# Tuning a minibinder against Pseudomonas putida MsrA

The starting design is a 63-residue, three-helix minibinder that rests its first and third helices on strands and loops of peptide methionine sulfoxide reductase MsrA from Pseudomonas putida.

Target: MVLRSEILVNKNVMPTAEQALPGRETPMSLPEFHYVFEGTPLLGPFFEGAIDFAIFGLGCFWGAERRFWQREGVVSTVVGYAGGFTPHPTYEEVCSGLTGHTEVVLVVFDKDKVSYRELLAMFWELHNPTQGMRQGNDVGTQYRSAIYCTSPEQLEQAEASRDAFQAELSKAGFGEITTEIDQAPTVYFAEAYHQQYLAKNPQGYCGIGGTGVCLPPSLQGN

Starting binder: MKELLKVENVPSAILFILFAMWEKMGLDLKEFEKLAKEFKEAEKKGDKKKMFEIRNKLKKKVR

Predicted structure:
């Protein structure tokens, strides 16, 4: 179908609800287990710890997911799509620019081992949050920076962390943070082949990269 | 098959994970399904405050 060419649709602009693809009612099939955390159910149940959820969009979710599963205290990760209109979209639909979704990582974490503030510090430092509808060479609304909060406490912490990081970015000559910070919408699963992609495909590439700016240690939950 | 029906009624990744935890803990799955329906309705209306309230209620039960 060439009626909705991604180039002619201007991938830098969010679609309207009327422009959005219709999607479907059935979620993507997922693997039963996390590929990196052998024996761990991808979607639970999780037996230990004080479990909470964080949702981050910071560009291509292949590299983003890897960075979070490598952090001590992360129990599972799932990649998906959020912030748009189309229910249960395919990757190809998201890449068309006609879903309004951004690529996200759902981070399941044990609050006794890693704090949300520590995850926020990782989020800010792993990518350039000033690039609008892109991340590095990845152009499109599906690569926009986002924090989707699962509690009012997370929203407060995310906004405080944004203000702190903006101050450091400004000192380093970067522009304004463009990150969408909002309460969490529905997160739709990405296809099974995307889950833990860089562990399954070690030669794969994901071009997320930070600004070199760091948050002060006092704002990283230490 | 019963799991597939529950997945269709719980469209959010977070709600799916929370459902699995409620089931493992022996919590009232009928209550979960009622709250998930309310979440879906709140999302259709754009009622962000209600969505937070429901998600928090579900999360508190698994502590």
């Amino acid at each position: 179908m060439v009626l909705r060419s991604e180039i002619l649709v201007n991938k830098n602009v969010m679609p309207t609800a009327e422009q959005a693809l219709p999607g479907r009612e059935t979620p993507m099939s997922l693997p039963e287990f996390h590929y990196v955390f052998e024996g761990t159910p991808l979607l639970g149940p999780f037996f230990e710890g004080a479990i909470d959820f964080a949702i981050f969009g910071l560009g291509c979710f292949w590299g983003a997911e890897r960075r979070f599963w490598q952090r001590e205290g992360v129990v599972s990760t799932v990649v998906g799509y959020a912030g748009g209109f189309t229910p249960h979209p395919t990757y190809e639909e998201v890449c068309s620019g006609l879903t309004g979704h951004t690529e996200v990582v759902l981070v399941v974490f044990d609050k006794d081992k890693v704090s949300y503030r520590e995850l926020l510090a990782m989020f800010w430092e792993l990518h350039n949050p000033t690039q609008g509808m892109r991340q590095g060479n990845d152009v499109g609304t599906q690569y926009r920076s986002a924090i989707y909060c699962t509690s009012p406490e997370q929203l407060e912490q995310a906004e405080a962390s944004r203000d702190a990081f903006q101050a450091e970015l400004s000192k380093a000559g970067f522009g304004e943070i463009t990150t969408e910070i909002d309460q969490a919408p529905t997160v739709y699963f990405a296809e099974a082949y995307h889950q833990q992609y860089l562990a399954k495909n070690p030669q794969g590439y994901c071009g997320i990269g930070g600004t070199g700016v760091c948050l002060p240690p006092s704002l990283q939950g230490n | 098959m019963k799991e597939l029906l529950k997945v269709e009624n719980v469209p959010s990744a977070i709600l799916f994970i929370l459902f699995a935890m409620w089931e493992k803990m022996g919590l009232d799955l009928k209550e979960f399904e009622k709250l998930a329906k309310e979440f879906k309705e709140a999302e259709k209306k754009g009622d962000k405050k209600k969505m937070f309230e429901i998600r928090n209620k579900l999360k508190k039960k698994v502590r």

Helix 1 covers a hydrophobic target patch including Leu43, Phe46, Phe53 and Leu106. Helix 3 lies along target Thr150 to Pro152, flanked by salt bridges to target Asp52 and Asp182. All structures and binding outcomes here are computed predictions, not measurements.

Each variant is built on the baseline, the best design so far, and replacements always refer to binder residues.

## 1. p.Pro11Gln, p.Lys24Tyr, p.Phe52Asn, p.Arg55Thr

Binder Pro11 grazes target His88, Lys24 meets target Pro45 and Phe47, and Phe52 and Arg55 pack around target Thr150. It would seem that these replacements leave predicted affinity lower. The binder docks differently, and positions 52 and 55 lose steady contact, which new backbone hydrogen bonds from binder Tyr24 apparently cannot offset.

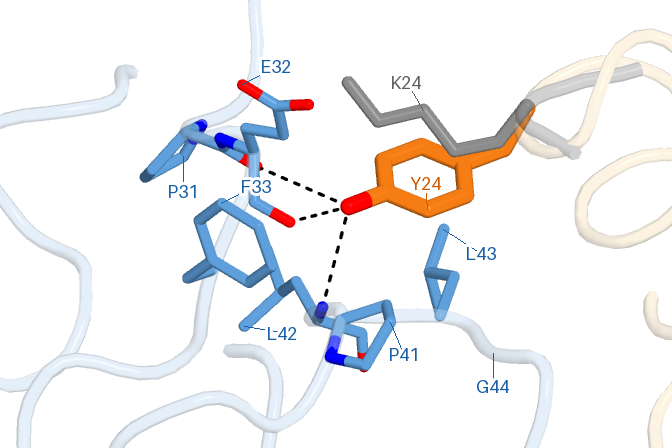
p.Lys24Tyr near target Pro31, Glu32 and Leu42, with the old binder overlaid on the new pose (old side chain gray, new orange, target blue). Dashes in these pictures mark polar contacts in a single prediction; a bond that most other predictions lack is treated as absent in the text.

## 2. p.Ile17Glu

Binder Ile17 nestles against target Leu43, Phe46 and Phe53. Against the baseline, this variant loses heavily on predicted affinity. No reliable binding mode emerges, probably because burying a carboxylate among nonpolar side chains strips away its water without offering a countercharge.

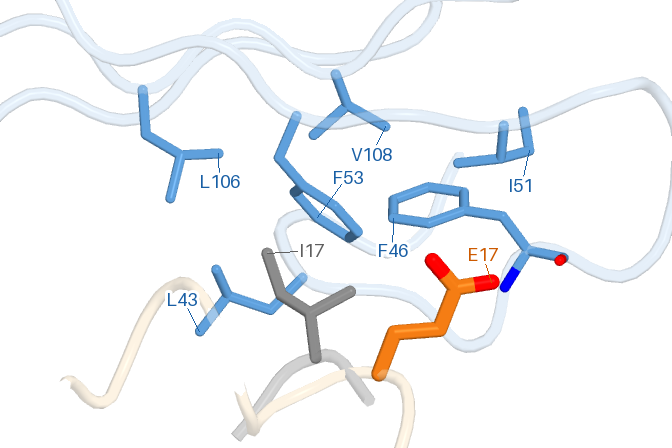
p.Ile17Glu with target Leu43, Phe46 and Phe53.

## 3. p.Arg55Met

In helix 3, Arg55 touches target Thr150 and hydrogen-bonds to the target's Ala184 backbone. Methionine, placed in the baseline, shifts predicted binding very favorably and is carried forward. It keeps the Thr150 contact, while binder Ser12 gains a hydrogen bond to the target's Val187 backbone. Methionine plausibly preserves packing without the cost of partly burying a charge.

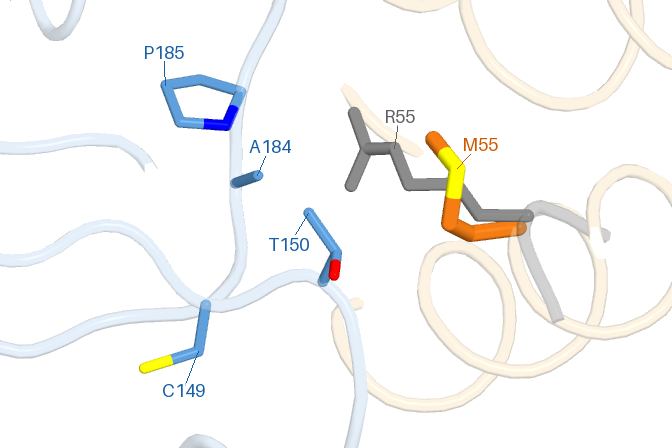
p.Arg55Met with target Thr150 and Ala184.

## 4. p.Val7Pro, p.Asn9Ser, p.Val10Ile, p.Pro11Thr

At the entrance to helix 1, Val7 and Asn9 have no steady partners, Val10 touches target Tyr188, and Pro11 touches target His88. It would seem that this set leaves predicted affinity higher, and all four join the baseline.

The binder shifts, seating Ile10 against target Val78, Leu106 and Val187 to Phe189. Binder Ile10 and Thr11 take over from Ser12 and Ala13 in hydrogen-bonding to the target's Val187 backbone. Fuller packing may explain the gain, though no replacement can be credited alone.

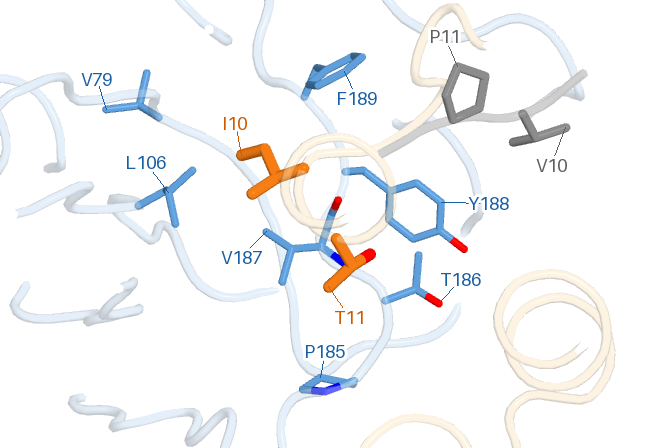
p.Val10Ile and p.Pro11Thr near target Leu106 and Val187, with the old binder overlaid on the new pose.

## 5. p.Ser9Ile, p.Ile10Val, p.Ile17Trp, p.Lys59Tyr

Binder Ser9 and Ile10 sit by target Val187, Ile17 occupies the hydrophobic patch, and Lys59 pairs with target Asp52. Against the baseline, this variant loses badly on modelled affinity. Binder Trp17 reaches target Ile51 and Tyr59 hydrogen-bonds to target Asp52, but the binder slides and loses its Val187 hydrogen bonds. Added bulk may be displacing helix 1.

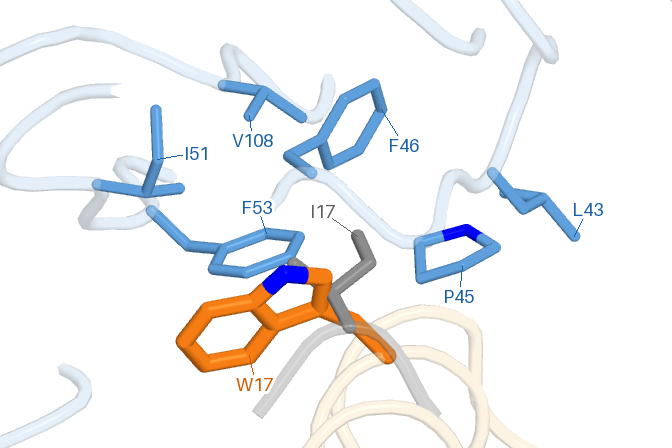
p.Ile17Trp with target Phe46, Ile51 and Phe53.

## 6. p.Arg63Asp

The binder's terminal Arg63 forms a salt bridge with target Glu153. Aspartate, placed in the baseline, leaves predicted binding about where it was. It pairs with target Lys111 instead, apparently an even trade.

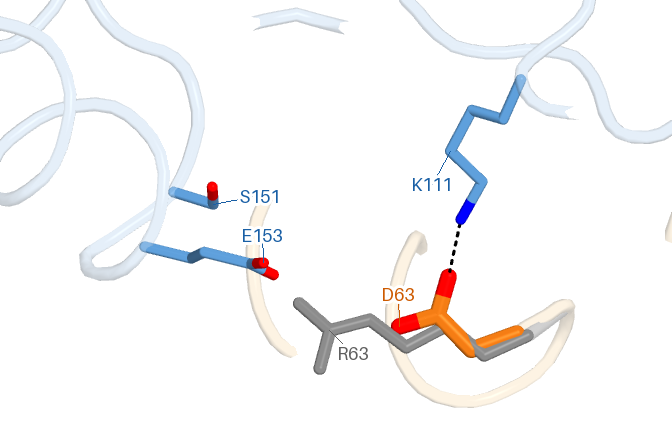
p.Arg63Asp with target Lys111 and Glu153.

## 7. p.Ile10Val, p.Thr11Asn, p.Lys48Gly, p.Arg63Asp

Binder Ile10 and Thr11 hold target Val187, while Lys48 and Arg63 pair with target Asp182 and Glu153. It would seem that these replacements leave predicted affinity essentially unchanged. Binder Val10 and Asn11 preserve the backbone hydrogen bonds. Gly48 gives up the salt bridge, suggesting that it is dispensable.

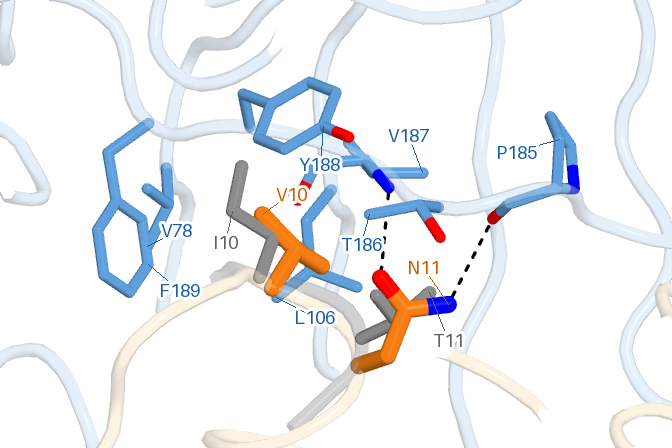
p.Ile10Val and p.Thr11Asn with target Leu106, Pro185 and Val187.

## 8. p.Glu8Ile, p.Ile17Trp, p.Phe52Thr, p.Lys59Ser

Binder Glu8 touches target Pro27, Ile17 fills the patch, Phe52 covers target Cys149 to Pro152, and Lys59 pairs with target Asp52. Against the baseline, this variant loses by a wide margin on computed affinity. No dependable pose remains, perhaps because both contact helices are disturbed together.

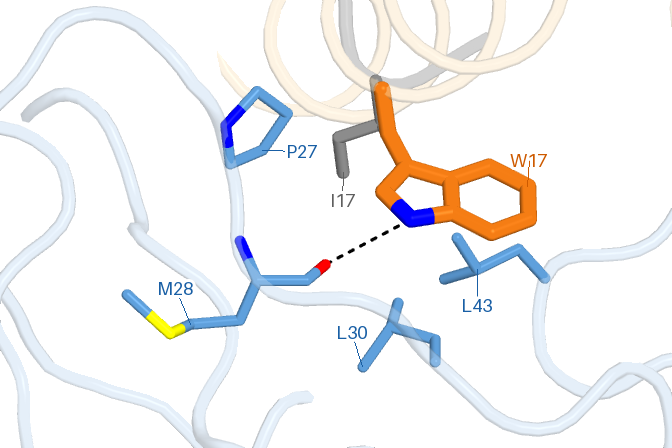
p.Ile17Trp near target Pro27, Met28 and Leu43, with the old binder overlaid on the new pose.

## 9. p.Met51Thr

In helix 3, Met51 only brushes target Ala184 to Thr186. Threonine, placed in the baseline, leaves modelled binding much as it was. It still grazes target Ala184, consistent with a peripheral position that contributes little.

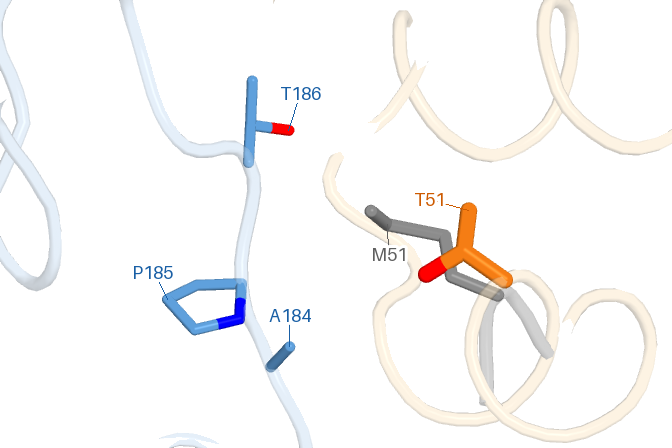
p.Met51Thr with target Ala184, Pro185 and Thr186.

## 10. p.Ile17Trp, p.Met21Ile, p.Lys48Trp, p.Asn56Asp

Binder Ile17 sits in the patch, while Met21, Lys48 and Asn56 meet target Ile51, Asp182 and Pro152, respectively. It would seem that the combination leaves predicted affinity lower. Binder Trp17 adds a hydrogen bond to the target's Phe46 backbone, but binder Leu18 loses target Phe53, and Asp56 lies near target Glu153. Crowding and charge repulsion could both contribute.

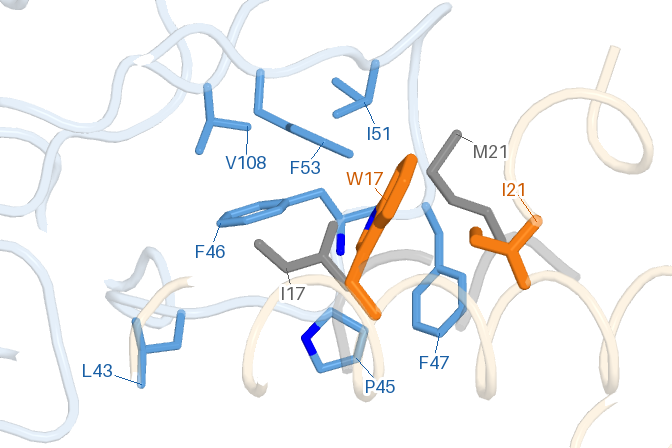
p.Ile17Trp and p.Met21Ile with target Phe46, Phe47 and Phe53.

## 11. p.Ile10Val

Binder Ile10 contacts target Val78, Leu106 and Val187 to Phe189. Against the baseline, the valine variant ties on predicted affinity. The shorter side chain misses target Val78 and Tyr188, but the remaining packing and the backbone hydrogen bond seem sufficient.

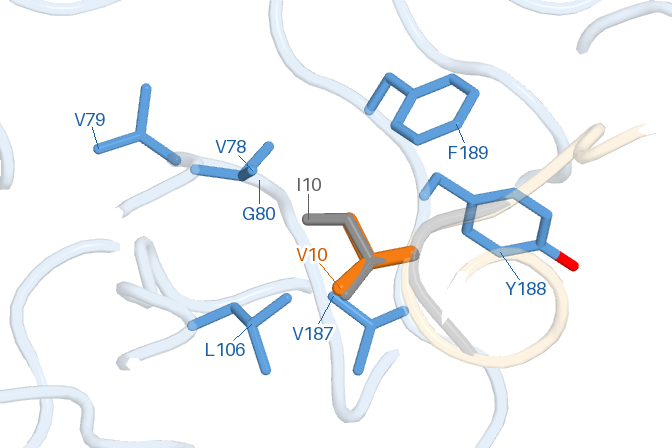
p.Ile10Val with target Val78, Leu106 and Val187.

## 12. p.Ile17Asn, p.Lys48Ser, p.Met55Leu, p.Lys59Arg

Binder Ile17 occupies the patch, Met55 touches target Thr150, and both lysines form salt bridges. These replacements, placed in the baseline, leave predicted binding roughly level. Binder Arg59 keeps the bridge to target Asp52, while Ser48 and Leu55 make only glancing contact. Binder Asn17 hydrogen-bonds to the backbone of target Leu43 and Phe46, which may let a neutral amide compensate for lost packing.

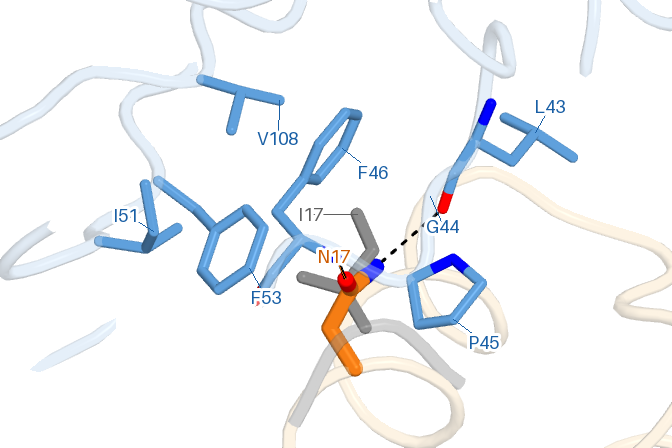
p.Ile17Asn with target Leu43, Phe46 and Phe53.

## 13. p.Ala20Arg

In helix 1, Ala20 rests on target Pro45. It would seem that arginine leaves predicted affinity about where it was. It keeps that contact and adds none, so its charged tip probably stays in solvent.

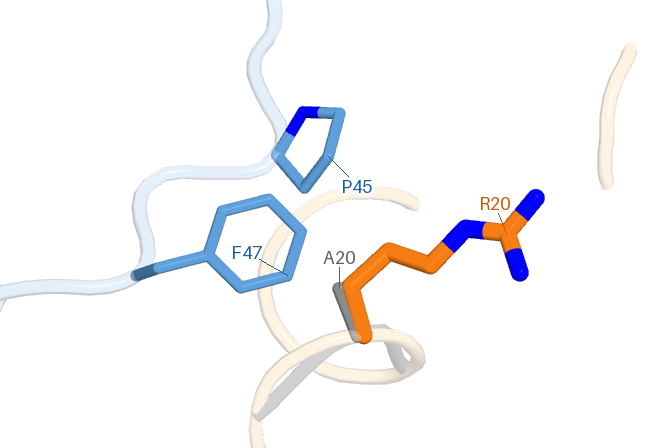
p.Ala20Arg with target Pro45 and Phe47.

## 14. p.Lys59Leu

In helix 3, Lys59 pairs with target Asp52 and hydrogen-bonds to target Thr150. Against the baseline, the leucine variant ties on modelled affinity. It lies against target Phe53 and Thr150, so nonpolar packing apparently makes up for the lost polar bonds.

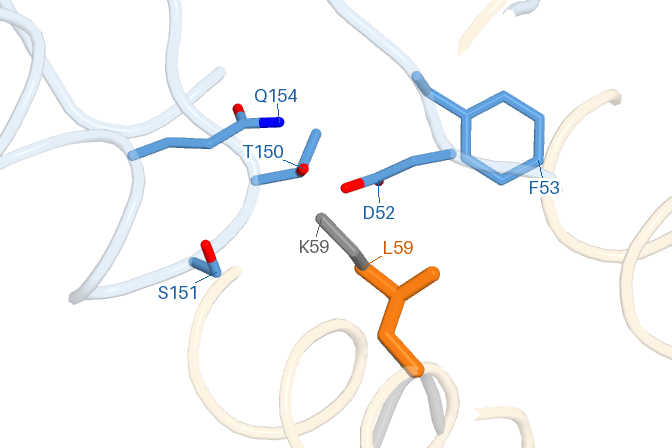
p.Lys59Leu with target Asp52, Phe53 and Thr150.

## 15. p.Ser9Gly, p.Met21Glu, p.Lys48Ser, p.Lys59Tyr

Binder Ser9 skims target Val187, Met21 touches target Ile51, and the lysines pair with target Asp182 and Asp52. This set, placed in the baseline, shifts predicted binding very unfavorably. Both salt bridges disappear, although binder Tyr59 hydrogen-bonds to target Asp52. Binder Glu21 also brings a charge beside target Phe46 and Ile51, a plausible cost that is not tested alone.

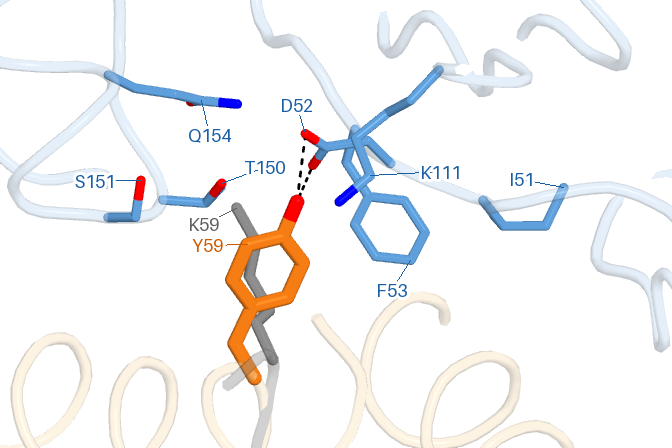
p.Lys59Tyr with target Asp52, Phe53 and Ser151.

## 16. p.Ala13Gly, p.Asn56Ser, p.Leu58Ile, p.Arg63Asp

Binder Ala13, Asn56 and Arg63 meet target Leu43, Pro152 and Glu153, respectively, while Leu58 has no steady partner. It would seem that these replacements leave predicted affinity slightly higher, and all four are carried forward. Binder Asp63 pairs with target Lys111 and Pro7 settles against target Leu43, while Gly13 and Ser56 make lighter contact. The contacts do not clearly explain this small gain.

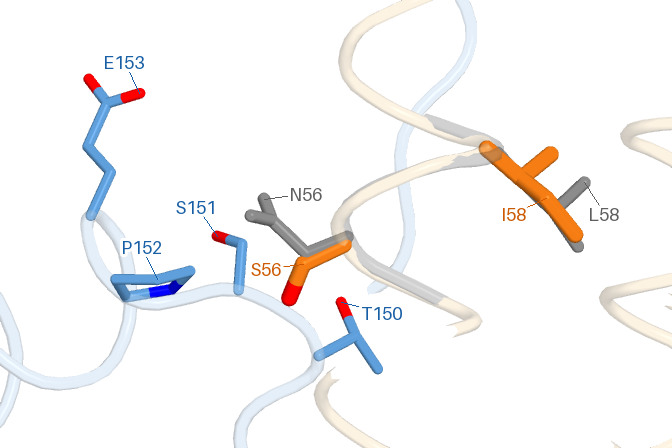
p.Asn56Ser and p.Leu58Ile with target Thr150 to Glu153.

## 17. p.Pro7Val, p.Ser9Asn, p.Phe16Tyr, p.Ile17Thr

Binder Pro7 and Ile17 share target Leu43, Ser9 skims target Val187, and Phe16 rests on target Pro45. Against the baseline, this variant loses heavily on predicted affinity. Binder Thr17 keeps the patch contacts, but the pose moves, Val7 and Asn9 disengage, and Ile10 leaves target Val78 and Leu106. Unseating the start of helix 1 may be the cost.

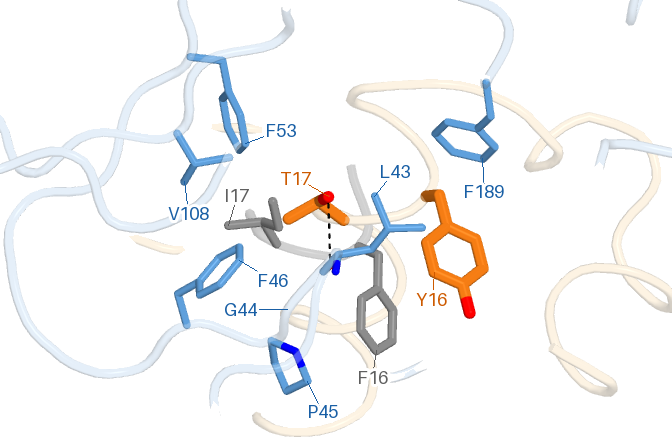
p.Ile17Thr and p.Phe16Tyr with target Leu43, Phe53 and Phe189.

## 18. p.Ile17Asn, p.Glu23Lys, p.Phe39Tyr, p.Ser56Asn

Binder Ile17 fills the patch, Ser56 grazes target Pro152, and binder Glu23 and Phe39 have no steady target contact. These replacements, placed in the baseline, leave computed binding about the same. Binder Asn17 again bonds to the backbone of target Leu43 and Phe46, supporting the idea that satisfied polar groups are tolerated here.

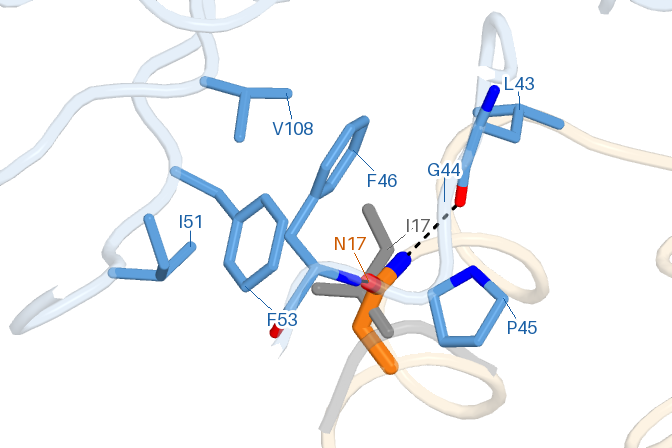
p.Ile17Asn with target Leu43, Gly44 and Phe46.

## 19. p.Ile17Leu, p.Leu18Val, p.Met21Tyr, p.Lys48His

Binder Ile17 and Leu18 share target Phe53, Met21 brushes target Ile51, and Lys48 pairs with target Asp182. It would seem that this combination leaves predicted affinity far lower. Binder Val18 still reaches target Phe53, but Leu17 does not, Tyr21 finds little to touch, and His48 lacks the salt bridge. A poorer fit to the patch is one likely reason.

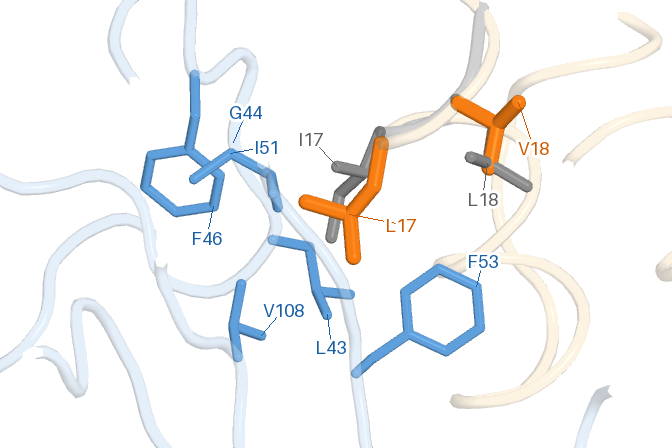
p.Ile17Leu and p.Leu18Val with target Leu43, Phe46 and Phe53.

## What this target wants from a binder

The best design is variant 16, which includes the replacements from variants 3 and 4 and is predicted to bind far better than the start.

Final binder: MKELLKPESITSGILFILFAMWEKMGLDLKEFEKLAKEFKEAEKKGDKKKMFEIMSKIKKKVD

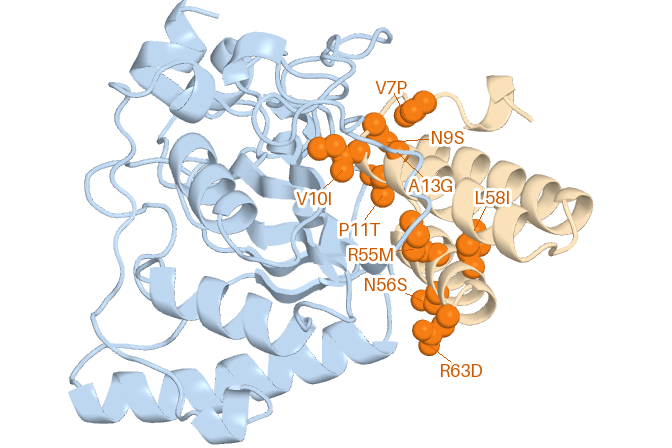
The final complex, with the target pale blue, the binder pale orange and side chains that differ from the start as orange spheres.

The predictions favor a closely fitting helix 1, with binder Ile14, Ile17 and Leu18 around target Phe53. They also favor isoleucine or valine at binder position 10, against target Leu106, with positions 10 and 11 hydrogen-bonding to the target's Val187 backbone. Position 17 suits isoleucine and appears to tolerate asparagine.

On helix 3, the predictions favor methionine over arginine at position 55, the clearest single gain. Binder Phe52 looks worth keeping against target Cys149 to Pro152, although it is only replaced alongside other residues. Position 59 accepts lysine, arginine or leucine, and positions 20, 48, 51 and 63 show some latitude.

The clearest thing to avoid is glutamate at binder position 17. On the weaker evidence of combined replacements, the predictions also disfavor tryptophan at 17, glutamate at 21, tyrosine at 59, and changes that pull position 10 out of its hydrophobic seat.